# Editing an antibody Fv against ClpS

The target is ClpS, the ATP-dependent Clp protease adapter protein of Pseudomonas syringae pv. tomato. All structures and binding outcomes here are computed, and none has been measured.

Target sequence: MHAFSKIRLTFNQDGPQSHEDDSAGIAVQDAKPTLQAPPMYKVVLFNDDYTPMDFVVEVLEVFFNLNRELATKVMLAVHTEGRAVCGLFTRDIAETKAAQVNQYARESQHPLLCEIEKDG

Starting Fv, numbered sequentially along each chain: VH: QVQLVQSGAEVKKPGSSVKVSCKASGYSLDDVFMSWVRQAPGQGLEYLGIIVPLADKTNYNEKFKGRVTITADKSTSTAYMELSSLRSEDTAVYYCARRLFFESGDDDDGFVWGQGTMVTVSS VL: DVVMTQSPLSLPVTLGQPASISCRSSQSLLQSNGKNSLYWFQQRPGQSPRRLIYEGSNRASGVPDRFSGSGSGTDFTLKISRVEAEDVGVYYCMQFRPPKLTFGQGTKLEIK

Structure prediction before any mutation:
């Protein structure tokens, strides 16, 4: 009962999200405009033969804020294509998302694998 | 109650094509896998392929890849299987079968078969 | 690819006696949630297949409780505790790990 049900309840209040909100301090550094967008990273789920389909949908809804229809489409793409992109983020956010998904899957006893790839 | 109604029996010449329809009366195709399976006389069940209408994706048994095409029309809740370059060994009953993406509390909807369509290939 | 192997392929049975059908898969069908991706179907003469068992052991609605499924991973069994005349037909195991389905060869149950 300890961490796992609480993890789901506290997902919206994860510490990395407060770091993004604190990026307002980075916006205060706006005197030097950025000539390039920061490099973006895909967060990718990989198919396996053991993780239940409804768990994959849950992961997509909880960690990538997809609605049920879109989460289902991405889950189906994982099954039919072997992999699917779940979202596009800056590197730090993408790494955090992948780590959270992998930790949640392992704590839930599923072999689901999530990795990042540079976009481009 | 979910029903899958297939088109009627067909008699075909070798080398021709057949297209079998499967209508899912009373529901949409948005949450289903729709598969096609055949059974030659006196033989077992043989998988042909599957469509996921929500994602517009298909997968085919390699034995039939190149000859089988599975499509779906969501507006009419109808799936289709077309088999080309027919041979005498393609004589069989062809079934559609659907499965929901997720199991429901009522498992009567979990896997449903059509009534079958006899396709006879004779010279 | 997953290969499904049934035995026996022919099963003559006396009315009222038990029957047992074996199904083996070349790969484990056990999902990480503890459920097996295995179905049993009954096909009576001249009819479409009918689902009997899902997830290896769960009876579908309307299936008599004389039918039971057991096993996990690679070895599965369908049992009929008391065979009735209406049970004549061919029984198939099937695995479904999307997108592919694979059937066993079928077991023809006959009354002797």
């Amino acid at each position: 009962m300890h961490a796992f049900s609480k993890i789901r309840l506290t997902f919206n209040q994860d510490g990395p999200q407060s770091h993004e909100d604190d990026s307002a301090g980075i916006a205060v550094q706006d005197a030097k405009p950025t000539l390039q967008a920061p490099p973006m990273y895909k967060v990718v789920l990989f198919n396996d033969d053991y993780t239940p389909m409804d768990f994959v949908v849950e992961v997509l809804e909880v960690f990538f804020n997809l609605n049920r229809e879109l989460a289902t489409k991405v889950m189906l793409a994982v099954h039919t294509e072997g992999r699917a992109v779940c979202g596009l983020f800056t590197r730090d956010i993408a790494e955090t998302k992948a780590a959270q998904v992998n930790q949640y899957a392992r704590e839930s006893q599923h072999p689901l694998l999530c990795e990042i790839e540079k976009d481009g | 109650q979910v029903q899958l109604v297939q088109s009627g029996a067909e008699v075909k010449k070798p080398g021709s094509s057949v297209k079998v329809s499967c209508k899912a009366s009373g529901y949409s195709l948005d949450d289903v896998f729709m598969s096609w399976v055949r059974q030659a006389p006196g033989q077992g069940l043989e998988y042909l392929g599957i469509i996921v209408p929500l994602a517009d994706k298909t997968n085919y048994n390699e034995k039939f890849k190149g000859r089988v095409t599975i499509t779906a029309d969501k507006s009419t809740s109808t799936a289709y299987m077309e088999l080309s370059s027919l041979r005498s060994e393609d004589t069989a009953v062809y079934y559609c079968a659907r499965r929901l993406f997720f199991e429901s509390g009522d498992d009567d909807d979990g896997f449903v078969w059509g009534q079958g369509t006899m396709v006879t290939v004779s010279s | 690819d997953v290969v499904m192997t049934q035995s026996p392929l022919s099963l003559p049975v006396t009315l009222g006696q038990p029957a047992s059908i074996s199904c083996r898969s070349s790969q484990s069908l056990l999902q990480s949630n503890g459920k097996n991706s295995l179905y049993w179907f009954q096909q009576r003469p001249g009819q479409s297949p009918r689902r009997l068992i899902y997830e290896g052991s769960n009876r579908a609605s309307g299936v008599p409780d004389r039918f039971s499924g057991s096993g996990s991973g690679t070895d599965f069994t369908l049992k009929i505790s008391r065979v009735e005349a209406e049970d004549v037909g061919v029984y198939y195991c099937m695995q479904f790990r999307p997108p592919k389905l694979t059937f066993g060869q079928g077991t023809k149950l006959e009354i002797k």

VH sits against the target's helices. VH Phe33, Val52, Leu54 and Phe101 gather around target Leu76, VH Phe102 lies against target Met53 and its neighbors, and VH Lys57 forms a salt bridge with target Glu81. VL mostly meets loops, at target Asp49, Tyr50, Pro52 and His110. Each round edits the best design so far, called the template.

## Round 1: VH alanine 55 to isoleucine, VH phenylalanine 102 to tryptophan, VL asparagine 33 to valine

VH Ala55 grazes target Leu76, VH Phe102 contacts target Met53, Asp54, Val57 and Met75, and VL Asn33 rests on target Pro52. Honestly, the triple mutant looks like a step backward in predicted binding. It cannot be placed reliably, and no single edit can be blamed.

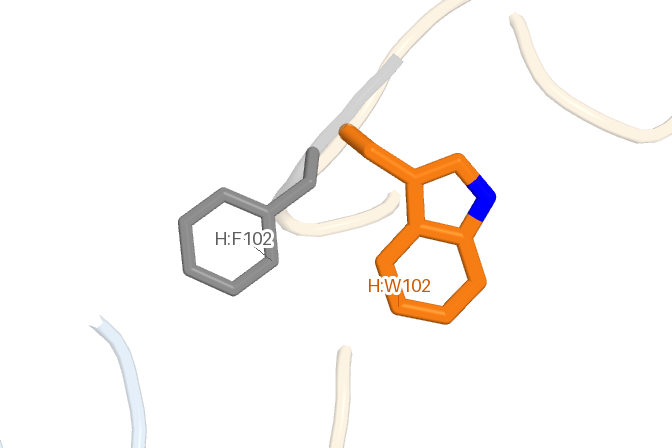
VH phenylalanine 102 to tryptophan, with the old binder overlaid on the new pose: old side chains are gray, new ones orange and target residues blue, though none is near enough to draw here. Dashes in these pictures mark polar contacts in a single prediction; a bond that most other predictions lack is treated as absent in the text.

## Round 2: VL arginine 97 to leucine

VL Arg97, in CDR-L3, leans on target Asp49. The variant comes out level in predicted affinity and is not kept. Leucine only brushes Asp49, but VL Gln27 gains a hydrogen bond to that residue, which may compensate.

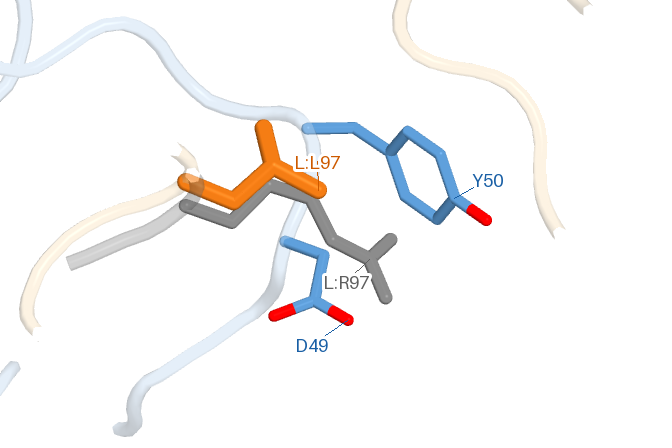
VL arginine 97 to leucine, beside target Asp49 and Tyr50.

## Round 3: VL serine 32 to leucine

VL Ser32, in CDR-L1, hydrogen bonds to target His110 and the backbone of target Tyr50. Here is the call for leucine: predicted binding is down. The pose is uncertain, though losing the serine hydroxyl is a plausible cause.

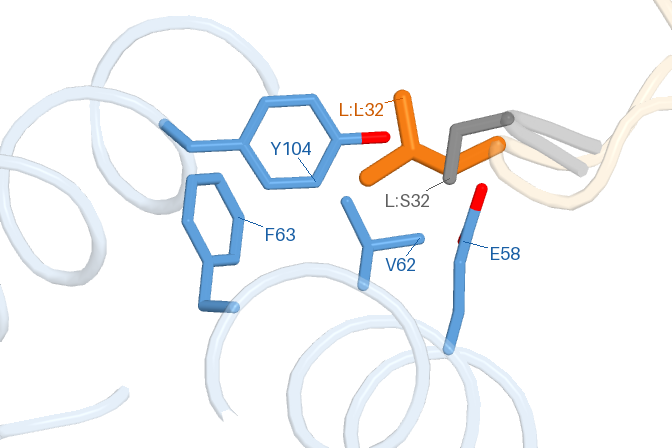
VL serine 32 to leucine, with the old binder overlaid on the new pose, near target Glu58, Val62, Phe63 and Tyr104.

## Round 4: VL glutamine 31 to tyrosine

VL Gln31 lightly touches target Tyr50 and Pro52. The tyrosine mutant looks like a wash in the predictions, so glutamine stays. The ring packs against both residues, while VH Leu54 loses contact with target Leu76, perhaps offsetting the gain.

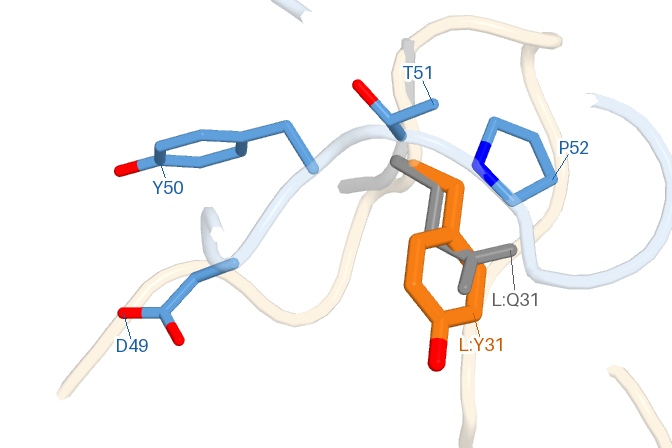
VL glutamine 31 to tyrosine, along target Asp49 through Pro52.

## Round 5: VL arginine 97 to proline

The template still has VL Arg97 against target Asp49. Proline gives about the same predicted affinity and is not adopted. Its pose is too uncertain for contacts to explain the tie.

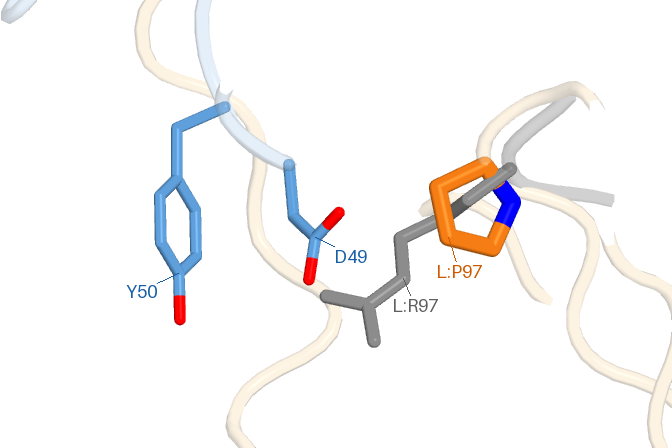
VL arginine 97 to proline, with target Asp49 and Tyr50.

## Round 6: VH phenylalanine 101 to isoleucine

VH Phe101, in CDR-H3, lies on target Thr72 and Leu76. The call for isoleucine: predicted binding is up, and this becomes the template. Isoleucine keeps the Leu76 contact while VH Phe102 takes over Thr72. The smaller, branched side chain may let its neighbor settle against the helix.

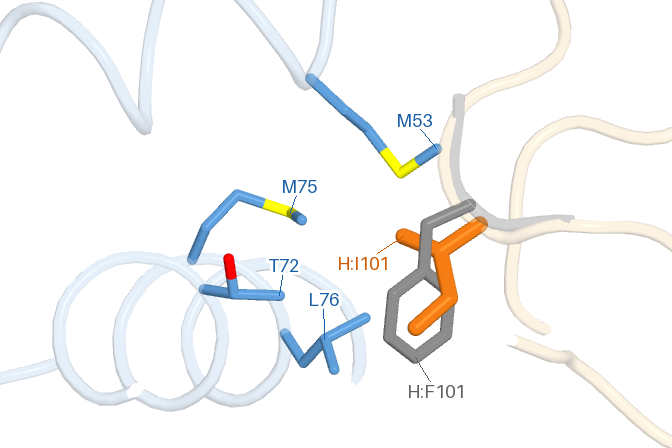
VH phenylalanine 101 to isoleucine, among target Met53, Thr72, Met75 and Leu76.

## Round 7: VL proline 99 to phenylalanine

VL Pro99, in CDR-L3, just reaches target His79. The phenylalanine mutant looks like a large improvement in predicted binding and is carried forward. The ring meets target Thr80, and VL Pro98 now packs against His79. The larger side chain probably covers helix surface that proline leaves open.

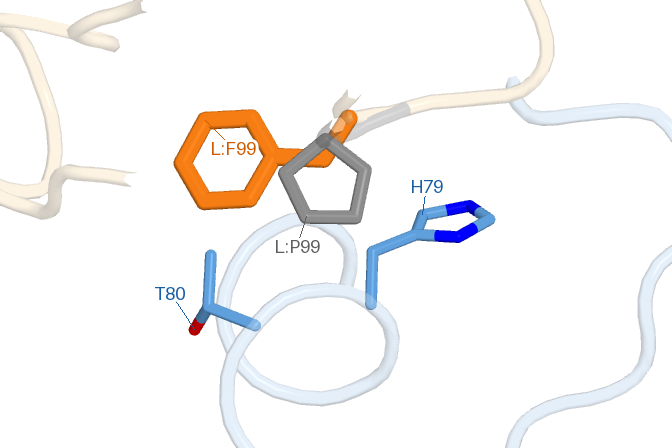
VL proline 99 to phenylalanine, beside target His79 and Thr80.

## Round 8: VH isoleucine 101 to methionine

In the current template, VH Ile101 only skims target Met53, Met75 and Leu76. Methionine brings a large loss of predicted affinity, with no dependable pose. Since phenylalanine also trails isoleucine, compact shape may matter more here than hydrophobicity alone.

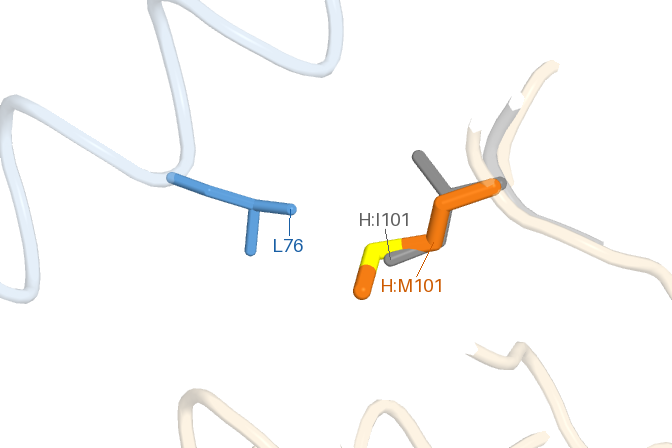
VH isoleucine 101 to methionine, with the old binder overlaid on the new pose, near target Leu76.

## Round 9: VH aspartate 31 to glutamate, VH alanine 55 to isoleucine, VL proline 98 to lysine

VH Asp31 has no lasting target contact, VH Ala55 touches target Leu76, and VL Pro98 sits against target Met53 and His79. The call for this trio: predicted binding is flat, and the template stands.

VH Ile55 adds contact with target Lys73. VL Lys98 gives up proline's contacts for a salt bridge with target Asp49, while VL Arg97 loses the bridge it makes there in the template. One cation may simply be replacing another.

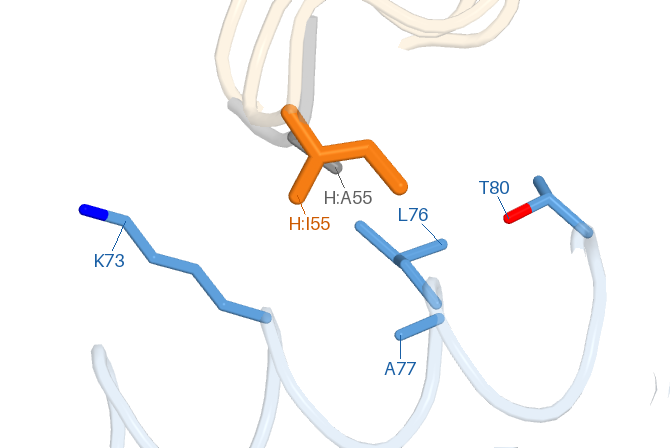
VH alanine 55 to isoleucine, facing target Lys73, Leu76, Ala77 and Thr80.

## Round 10: VL serine 32 to asparagine

VL Ser32 still links the target's Tyr50 backbone and His110. Honestly, the asparagine mutant looks like a long step backward in predicted binding. The bond between backbones survives, and a new one reaches the backbone of target Gln109, but serine's side-chain bonds are gone. Polarity alone appears insufficient.

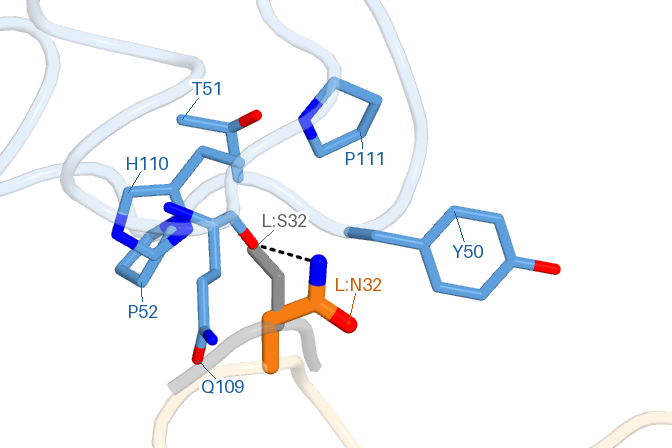
VL serine 32 to asparagine, with target residues including Tyr50, Gln109 and His110.

## Round 11: VL serine 32 to leucine

Leucine replaces VL Ser32 again, now on the updated template, where serine bonds to target Tyr50 and His110. Predicted affinity falls sharply. Leucine keeps the bond between backbones and packs against target Tyr50, His110 and Pro111, which apparently cannot repay the hydroxyl's lost hydrogen bonds.

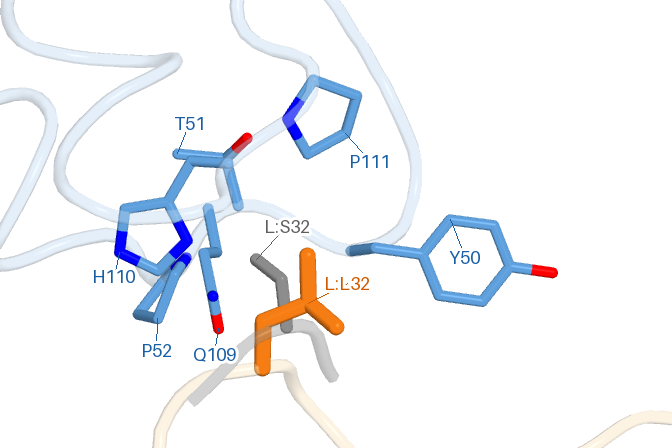
VL serine 32 to leucine, with target residues including Tyr50, His110 and Pro111.

## Round 12: VL phenylalanine 99 to asparagine

VL Phe99 rests on target Thr80. Here is the call for asparagine: predicted binding is down. It still touches Thr80 and adds a hydrogen bond to the backbone of target His79. Together with proline's showing, this suggests that a broad nonpolar surface is worth more here.

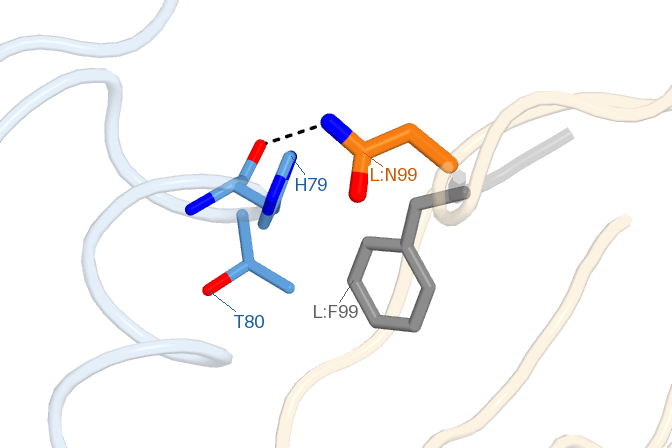
VL phenylalanine 99 to asparagine, beside target His79 and Thr80.

## Round 13: VH alanine 55 to isoleucine, VL arginine 97 to leucine, VL proline 98 to lysine

VH Ala55 contacts target Leu76, VL Arg97 forms a salt bridge with target Asp49, and VL Pro98 meets target Met53 and His79. This mutant looks like an improvement in predicted binding, and all three edits enter the template.

VH Ile55 spans target Lys73 and Leu76, VL Lys98 takes over the salt bridge, and VL Leu97 packs against target Asp49 and Tyr50. VL Gln27 gains hydrogen bonds to both, and the VL Ser28 backbone bonds to Tyr50. Comparison with round 9 suggests that lysine works better without a competing arginine next door. That variant also differs at VH position 31, however, so the credit belongs to the combination.

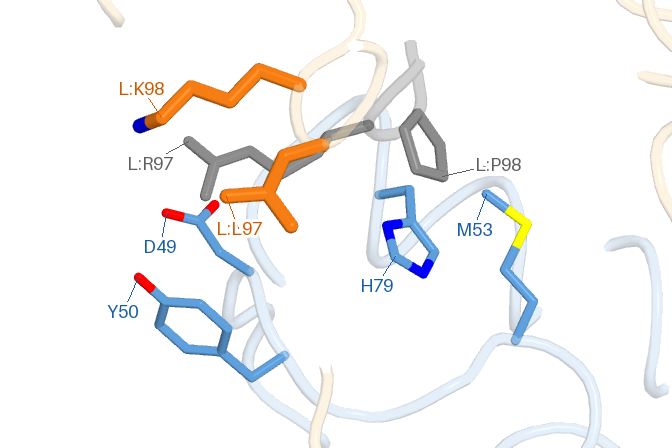
VL arginine 97 to leucine and proline 98 to lysine, with target Asp49, Tyr50, Met53 and His79.

## Round 14: VL leucine 97 to proline

VL Leu97 lies against target Asp49 and Tyr50. Predicted affinity is about level with proline, so leucine stays. Proline only grazes Asp49, and VL Gln27, Ser28 and Gln31 lose hydrogen bonds to that target loop. The contacts do not explain why this costs so little.

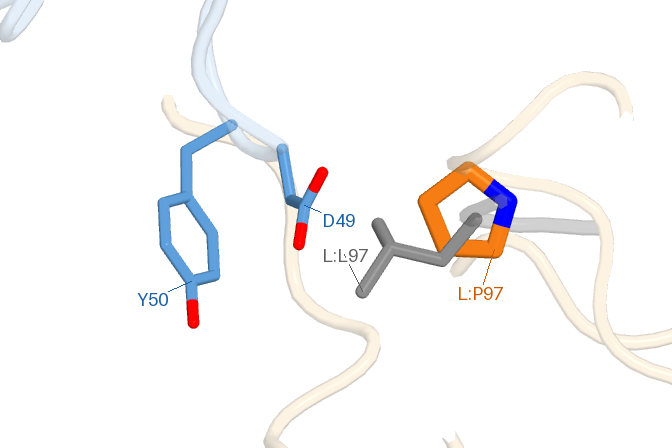
VL leucine 97 to proline, beside target Asp49 and Tyr50.

## Round 15: VH phenylalanine 33 to valine, VH phenylalanine 102 to leucine, VL serine 32 to glutamine

VH Phe33 touches target Met53 and Leu76, VH Phe102 covers target Met53, Asp54, Val57, Thr72 and Met75, and VL Ser32 bonds to target Tyr50 and His110. The call for this set: predicted binding is far down. No reliable pose emerges. Smaller hydrophobic side chains and the missing serine could all contribute, but their effects cannot be separated.

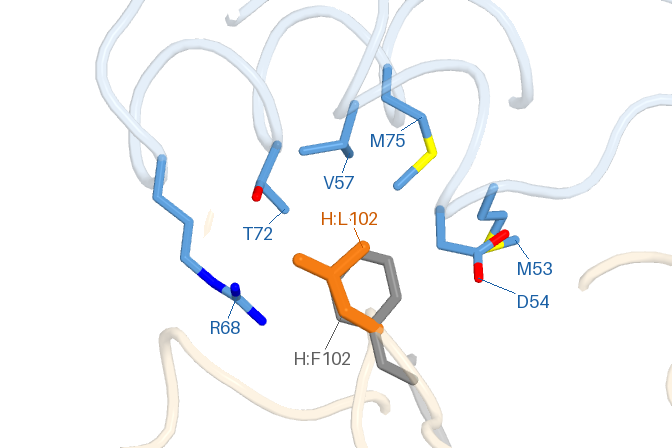
VH phenylalanine 102 to leucine, among target Met53, Asp54, Val57, Arg68, Thr72 and Met75.

## The best design

The round 13 template ranks highest, with predicted binding far better than the start. It carries VH Ile55 and Ile101, and VL Leu97, Lys98 and Phe99, and its interface is modelled with confidence.

Final sequence: VH: QVQLVQSGAEVKKPGSSVKVSCKASGYSLDDVFMSWVRQAPGQGLEYLGIIVPLIDKTNYNEKFKGRVTITADKSTSTAYMELSSLRSEDTAVYYCARRLIFESGDDDDGFVWGQGTMVTVSS VL: DVVMTQSPLSLPVTLGQPASISCRSSQSLLQSNGKNSLYWFQQRPGQSPRRLIYEGSNRASGVPDRFSGSGSGTDFTLKISRVEAEDVGVYYCMQFLKFKLTFGQGTKLEIK

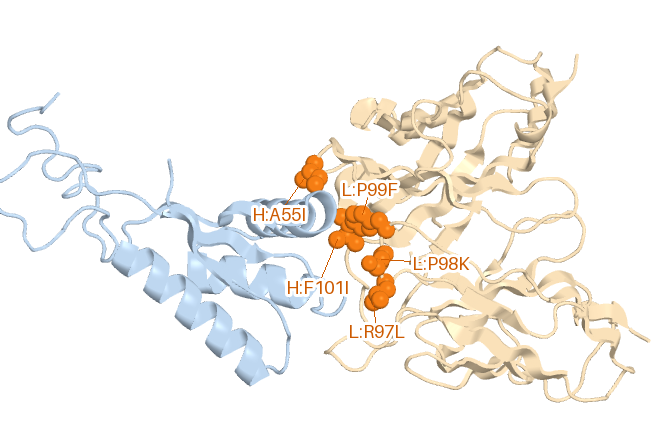
The final complex, with the target pale blue, the binder pale orange and side chains that differ from the start as orange spheres.

## What ClpS wants from a binder

On the helices, the predictions favor hydrophobic cover around target Met53 and Leu76, supplied by VH Phe33, Val52, Leu54, Ile55 and Phe102, though none is tested alone. VH Lys57 pairs with target Glu81 nearby. VH position 101 does best with compact isoleucine, and VL position 99 with an aromatic ring against target His79 and Thr80.

On the loops, they favor small, hydrogen-bonding VL Ser32 between target Tyr50 and His110. Target Asp49 pairs with VL Lys98 in the best combination, while VL position 97 tolerates quite different side chains.

The predictions argue against larger replacements for VL Ser32, methionine at VH position 101, and proline or asparagine at VL position 99. Both sets of edits that replace VH Phe102 also fare worse, which is grounds for caution there.